# Reading a minibinder interface, one substitution at a time

The starting design is a 94-residue minibinder that sits against its target using two strands, a loop and parts of two helices. The target is the sulfur carrier subunit of molybdopterin synthase from an unclassified Sutterella. All structures and outcomes here are computed, and none is measured.

Target sequence: MKIEVKYFALLREAVAVDSETIELEAAAATVNDVREKLCEDPSRRTAFETVKRIRAAVNGEMAPMTAEVKDGDVVAFFPPVTGG

Starting binder: MSRLYALYMALKAFAVPVDPFEEDDVKAIKEAVKAMARELGLEVDVEYLGKSYFRVRERASGDAIVLRLEPAFFRDAEGNLYIVLNIYEMRVEQ

Co-folded model of the target and the binder:
């Protein structure tokens, strides 16, 4: 399956790109699987480890790391909500 | 000026709740910046300068910064809306 990934705010700065497309071989995947695939790249791994409590959204709707993703989904990663 | 720098860093570090019914991106950005400023104990005026540029002026000092930024919006399961600001430039203004 193909997933479009978007980065925002401090995470975008750490990764130094706005977006990228990844391909997962599995028929079923979660937001966490997307993150793990991205972290195969050492620079992405460093960015995700440095920016604390990263939040995610699937197709503009905020979602936990356990949320299902499907082919063609847009997964966004961004900083936590204020007070959170 | 250090309080404005703290605001700049906070805007990059957090998503901010916004009015879910506000359809004007510029107004939503202004309200988000003012809301974050209040969380840090400062009052600011925010002016849109065109082409994604915003001036943020602290009322107490008259100090200002100019930000080039763009918003993204995310909705949670309860229908709350949050703005995340991508800041591409920051400069101190005299």
């Amino acid at each position: 399956m193909k997933i479009e990934v978007k980065y925002f705010a401090l995470l975008r700065e750490a990764v130094a790109v706005d977006s990228e497309t990844i391909e997962l071989e599995a028929a079923a995947a979660t937001v966490n699987d997307v993150r793990e695939k991205l972290c195969e790249d050492p620079s992405r791994r460093t960015a995700f480890e440095t920016v604390k409590r990263i939040r995610a959204a699937v197709n503009g709707e905020m979602a936990p790391m356990t949320a299902e993703v499907k082919d063609g989904d847009v997964v966004a990663f961004f900083p936590p909500v204020t007070g959170g | 000026m250090s309080r404005l720098y703290a605001l700049y860093m906070a805007l990059k570090a957090f998503a901010v709740p916004v009015d879910p019914f506000e359809e004007d991106d510029v107004k939503a950005i202004k309200e988000a910046v003012k809301a974050m400023a209040r969380e840090l104990g400062l009052e600011v005026d925010v002016e849109y300068l065109g082409k994604s540029y915003f001036r943020v002026r602290e009322r107490a000092s008259g100090d200002a910064i100019v930000l080039r930024l763009e918003p993204a919006f995310f909705r949670d399961a309860e229908g709350n809306l949050y703005i995340v600001l991508n800041i591409y430039e920051m400069r101190v203004e005299q």

The binder's third and fourth strands cover the target's Phe8, Met62 and Phe78 and reach its Arg12. The binder loop around Ala15 follows the target's Pro80, Val81 and Thr82. Each step is compared with the parent sequence, the best design so far, which changes only when a substitution improves on it.

## Step 1. Position 74

With tyrosine in place of Phe74, the complex is predicted to be far less stable. The binder's Phe74, on the third strand, nestles among the target's Phe8, Ala57, Gly60, Met62, Ala76 and Phe78. The variant cannot be placed reliably, but this largely nonpolar pocket plausibly lacks room or a partner for a hydroxyl.

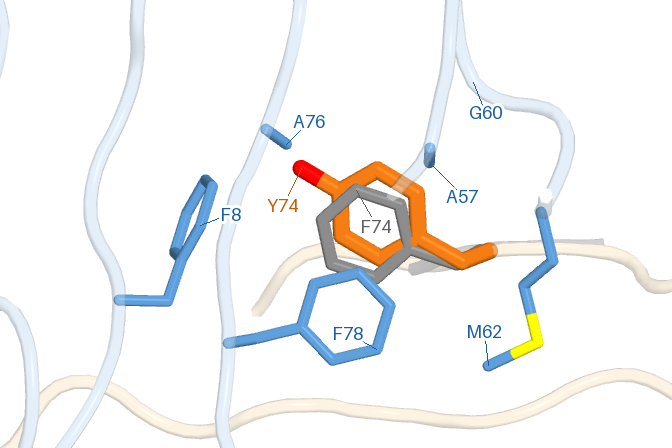
Tyrosine in place of Phe74, with the old side chain gray, the new one orange, and target residues including Phe8, Met62 and Phe78 blue. Throughout, dashed lines are the polar contacts of just the one model drawn; the discussion ignores those that don't recur across predictions.

## Step 2. Position 74

The complex bearing serine in place of Phe74 is predicted to be much looser than the parent's. Again no dependable pose emerges. Small, polar serine would presumably leave empty most of the space the ring fills.

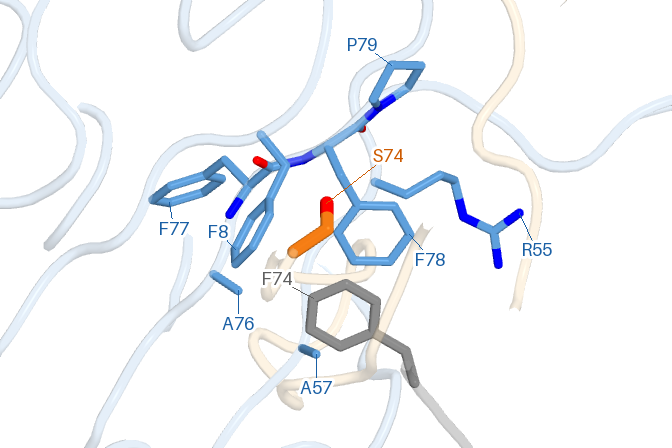
Serine in place of Phe74, laid onto the parent's pose near the target's Phe8, Ala57 and Phe78.

## Step 3. Position 76

Leucine in place of Asp76 severely impairs predicted binding. The binder's aspartate, on the third strand, rests against the target's Met62, while the variant's position is uncertain. Leucine might seem a natural partner for methionine, so that contact does not explain the loss.

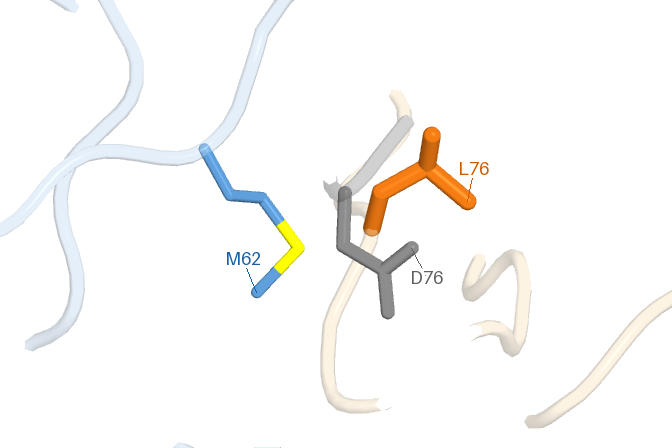
Leucine in place of Asp76, laid onto the parent's pose beside the target's Met62.

## Step 4. Position 14

Consider tyrosine in place of Phe14. Relative to the parent sequence, predicted affinity is raised. Both rings lie against the target's Pro80 and Thr82, so this loop position keeps its packing. Elsewhere, the binder's Asn86 now touches and hydrogen-bonds to the target's Arg12. The benefit may therefore come from a small adjustment across the interface. Tyr14 joins the parent sequence.

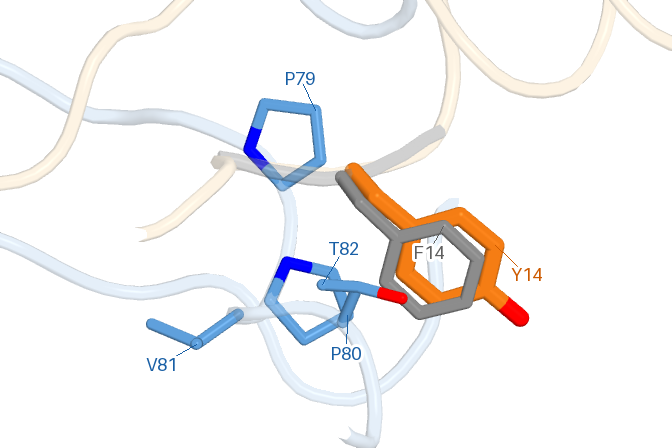
Tyrosine in place of Phe14, beside the target's Pro79 through Thr82.

## Step 5. Position 39

The binder with arginine in place of Glu39 is expected to bind less avidly than the parent. From the second helix, glutamate hydrogen-bonds to the target's Thr82, whereas arginine only grazes Thr82 and Gly83. Trading a hydrogen-bond acceptor for a longer donor probably costs that link.

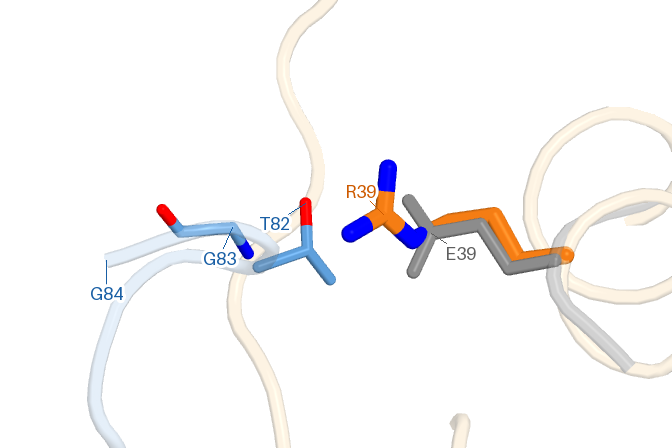
Arginine in place of Glu39, near the target's Thr82, Gly83 and Gly84.

## Step 6. Position 75

Following substitution of glutamate in place of Arg75, the modelled complex is far less stable. The binder's Arg75, on the third strand, forms backbone-to-backbone hydrogen bonds with the target's Gly60 and Met62. The variant finds no reliable pose. Glutamate offers the same backbone groups, so those bonds alone cannot account for the result.

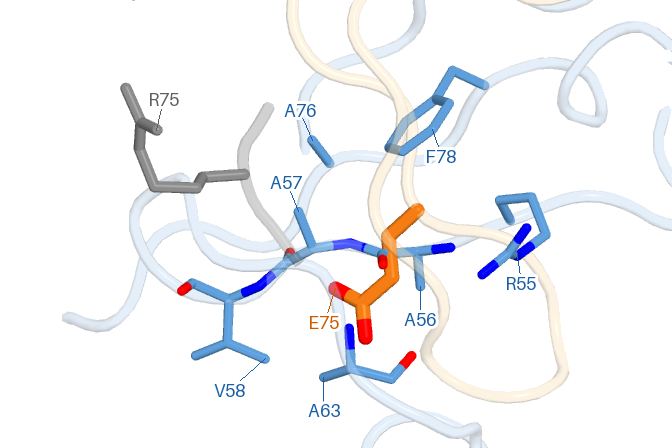
Glutamate in place of Arg75, laid onto the parent's pose with the target's Arg55 through Val58, Ala63 and Phe78.

## Step 7. Position 86

The complex bearing aspartate in place of Asn86 is predicted to be about as tight as the parent's. On the fourth strand, either residue packs against the target's Phe8 and Arg12 and hydrogen-bonds to the backbone of its Ala9. The hydrogen bond to Arg12 becomes a salt bridge, whose benefit may be offset by the cost of stripping water from a charge. Asn86 stays.

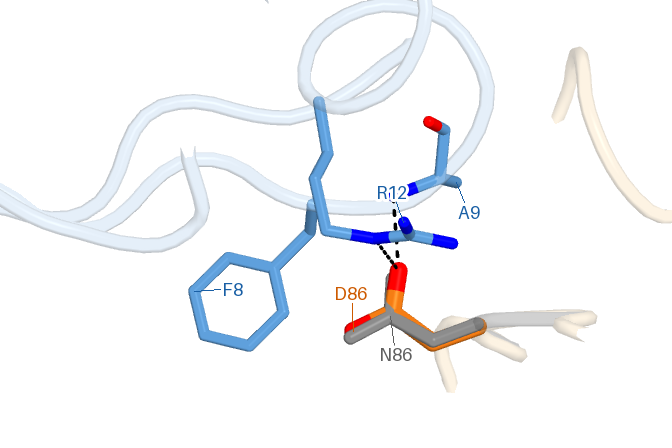
Aspartate in place of Asn86, with the target's Phe8, Ala9 and Arg12.

## Step 8. Position 75

Introducing glutamine in place of Arg75 greatly weakens predicted binding. The backbone bonds to the target's Gly60 and Met62 survive. However, the binder's Glu39 loses its hydrogen bond to the target's Thr82, and the binder's Asn86 no longer packs against the target's Phe8. Both replacements tried here remove a positive charge and shorten the side chain, so either property may help seat the binder.

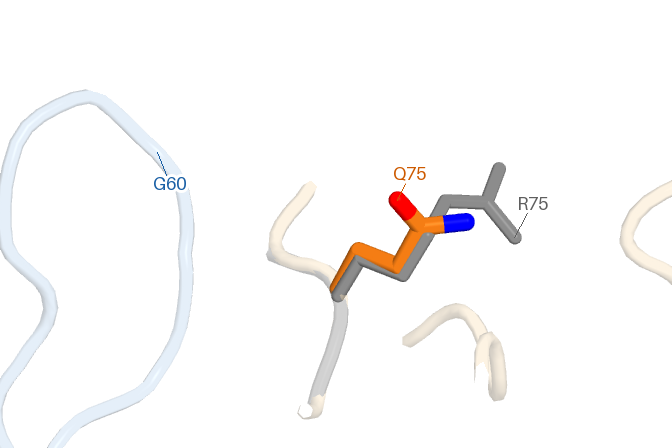
Glutamine in place of Arg75, near the target's Gly60.

## Step 9. Position 12

Consider glutamate in place of Lys12. Predicted affinity is essentially unchanged. The binder's lysine, in the first helix, packs against the target's Glu13 and forms a salt bridge with it. Glutamate puts like charges together, but keeps the backbone bond to the target's Leu10 and adds another hydrogen bond to that backbone. This may compensate, or the salt bridge may contribute little. Lys12 stays.

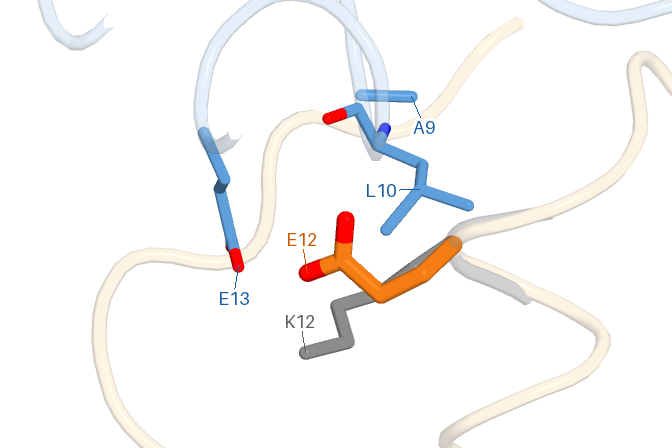
Glutamate in place of Lys12, with the target's Ala9, Leu10 and Glu13.

## Step 10. Position 73

The binder with tyrosine in place of Phe73 is expected to bind about as avidly as the parent. On the third strand, phenylalanine only brushes the target's Gly60, and tyrosine makes no lasting contact. A hydroxyl seems harmless here, unlike at neighboring position 74, probably because this ring lies outside the pocket. Phe73 stays.

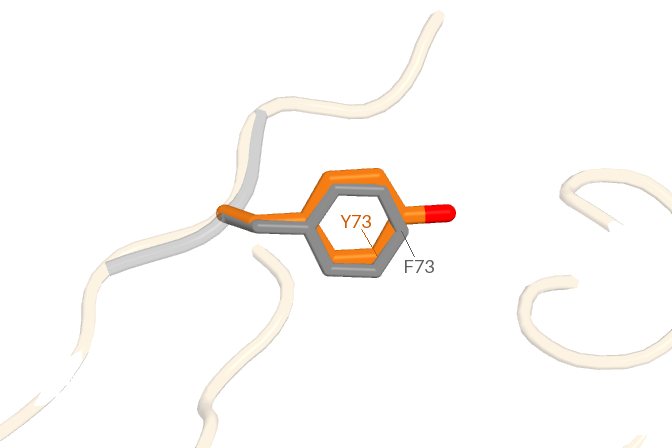
Tyrosine in place of Phe73, with no target residue close enough to draw.

## Step 11. Position 86

With lysine in place of Asn86, the complex is predicted to be much less stable. Asparagine fits against the target's Phe8, Ala9 and Arg12, but the variant has no trustworthy pose. Since similarly sized aspartate is tolerated, the likely problems are lysine's length and a positive charge beside that arginine.

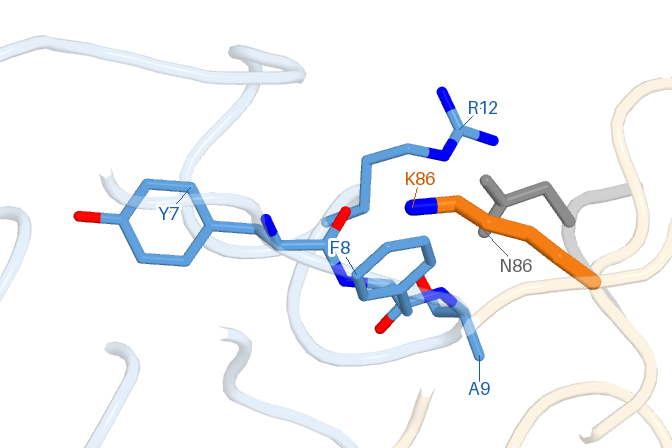
Lysine in place of Asn86, laid onto the parent's pose by the target's Tyr7, Phe8, Ala9 and Arg12.

## Step 12. Position 74

The complex bearing isoleucine in place of Phe74 is predicted to be far looser than the parent's. Isoleucine still reaches the target's Ala57, Met62 and Phe78, but loses Phe8, Gly60 and Ala76. The binder's Val84 picks up contact with the target's Phe8, apparently without making up the loss. Taken with tyrosine and serine, this suggests the pocket needs a broad, flat and wholly nonpolar side chain.

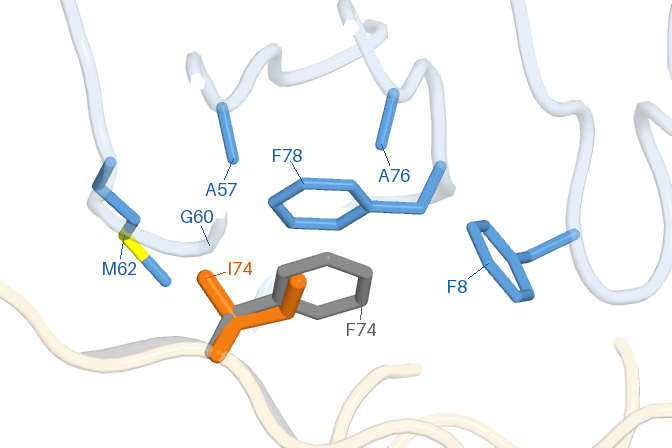
Isoleucine in place of Phe74, among the target's Phe8, Ala57, Gly60, Met62, Ala76 and Phe78.

## Step 13. Position 13

Asparagine in place of Ala13 sharply impairs predicted binding. In the binder's first helix, both residues only skim the target's Leu10, Pro79 and Pro80, so the contacts offer no explanation. Asparagine may be too polar for these surroundings, and it generally favors helices less than alanine does.

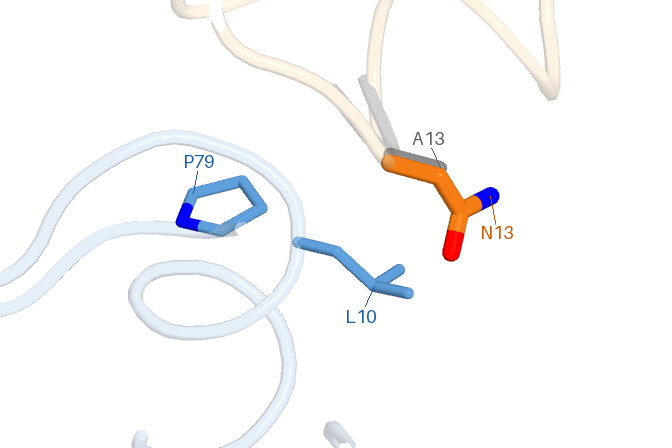
Asparagine in place of Ala13, near the target's Leu10 and Pro79.

## Step 14. Position 36

Consider threonine in place of Met36. Predicted affinity is neither clearly raised nor lowered. Methionine reaches from the binder's second helix to the target's Thr82, while the shorter threonine makes no steady contact. That packing therefore appears dispensable. Met36 stays.

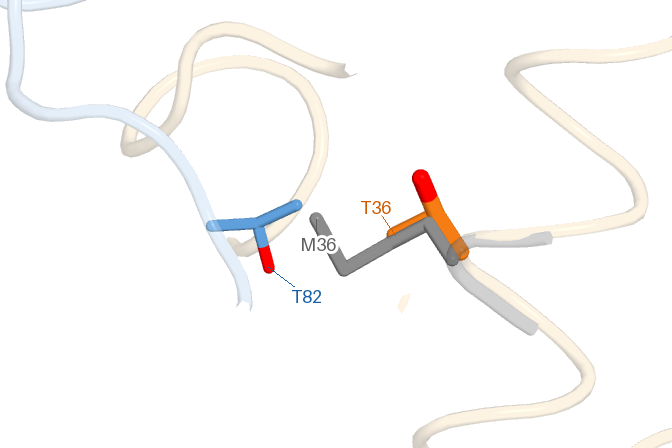
Threonine in place of Met36, near the target's Thr82.

## Step 15. Position 1

The binder with proline in place of Met1 is expected to bind more avidly than the parent. Neither residue makes sustained contact with the target from this terminal loop, so the interface does not explain the gain. An indirect effect on the start of the first helix is possible. Pro1 joins Tyr14 in the parent sequence.

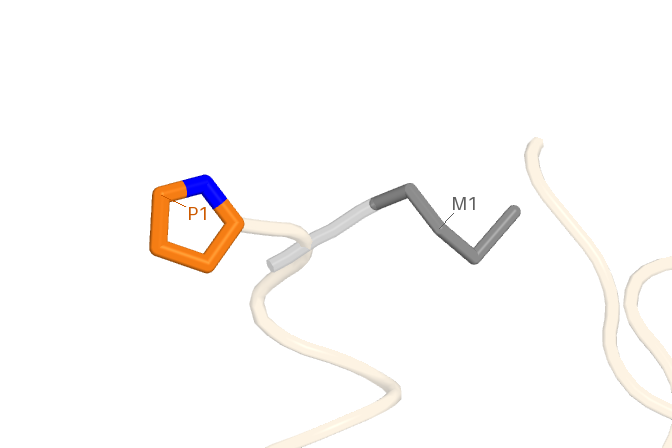
Proline in place of Met1, with the old binder laid onto the new pose and no target residue close enough to draw.

## Step 16. Position 74

With isoleucine in place of Phe74, now alongside Pro1, the modelled complex is far less stable. As before, contact with the target's Phe8, Gly60 and Ala76 disappears. The binder's Val16 gains packing against the target's Thr82, while the binder's Glu39 loses its hydrogen bond there. The distant changes differ from step 12, which points to the underfilled pocket as the common cause.

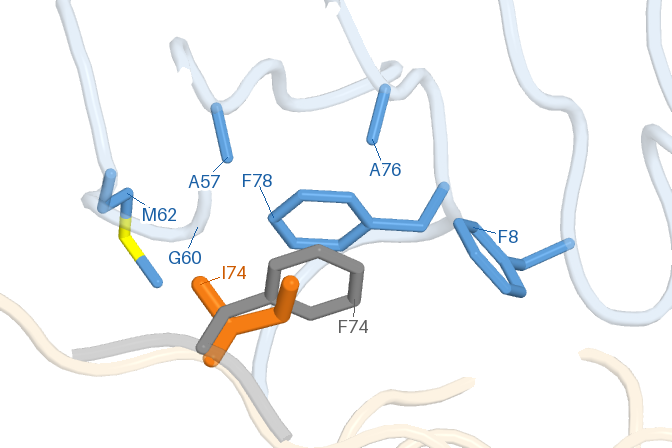
Isoleucine in place of Phe74, surrounded by target residues including Phe8, Met62 and Phe78.

## Step 17. Position 12

The complex bearing glutamate in place of Lys12, also alongside Pro1, is predicted to be about as tight as the parent's. Again the salt bridge to the target's Glu13 gives way to neighboring like charges, and bonding to the backbone of its Leu10 increases. The repeat supports a tolerant position, and Lys12 stays.

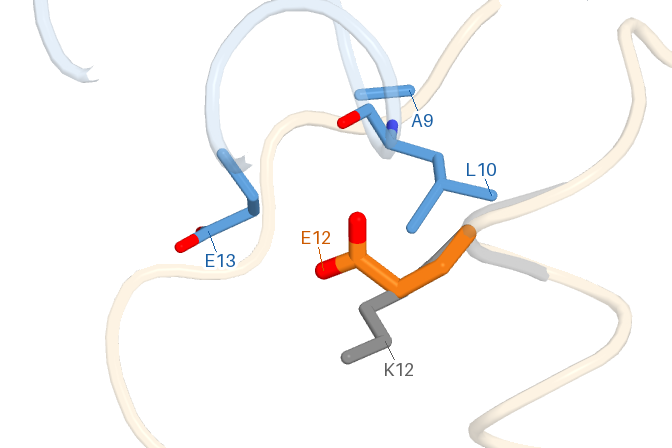
Glutamate in place of Lys12, beside the target's Ala9, Leu10 and Glu13.

## What this target wants from a binder

The best design carries tyrosine in place of Phe14 and proline in place of Met1. Its interface is modelled with confidence, and its predicted binding is far better than the starting design's.

Final binder: PSRLYALYMALKAYAVPVDPFEEDDVKAIKEAVKAMARELGLEVDVEYLGKSYFRVRERASGDAIVLRLEPAFFRDAEGNLYIVLNIYEMRVEQ

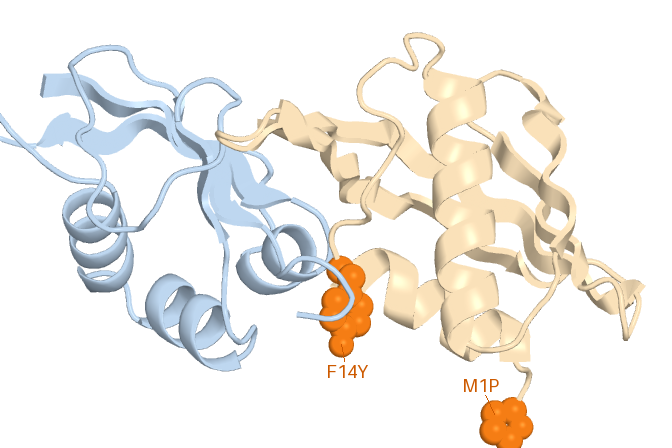
The final complex, with the target pale blue, the binder pale orange and the changed side chains as orange spheres.

The predictions favor phenylalanine at binder position 74, filling the pocket around the target's Phe8, Met62 and Phe78. Smaller or hydroxyl-bearing replacements fare badly. They also favor keeping the binder's Arg75, Asp76 and Ala13, whose contacts understate their apparent importance.

Beside the target's Arg12, binder position 86 suits a short side chain, asparagine or aspartate, and lysine is best avoided. Along the target's Pro80 to Thr82, the predictions prefer tyrosine to phenylalanine at binder position 14 and glutamate to arginine at 39. The backbone hydrogen bonds from the binder's Ala15 to this stretch remain in the final design.

Binder positions 12, 36 and 73 tolerate the replacements tried, while proline is favored at position 1 for reasons the contacts do not reveal.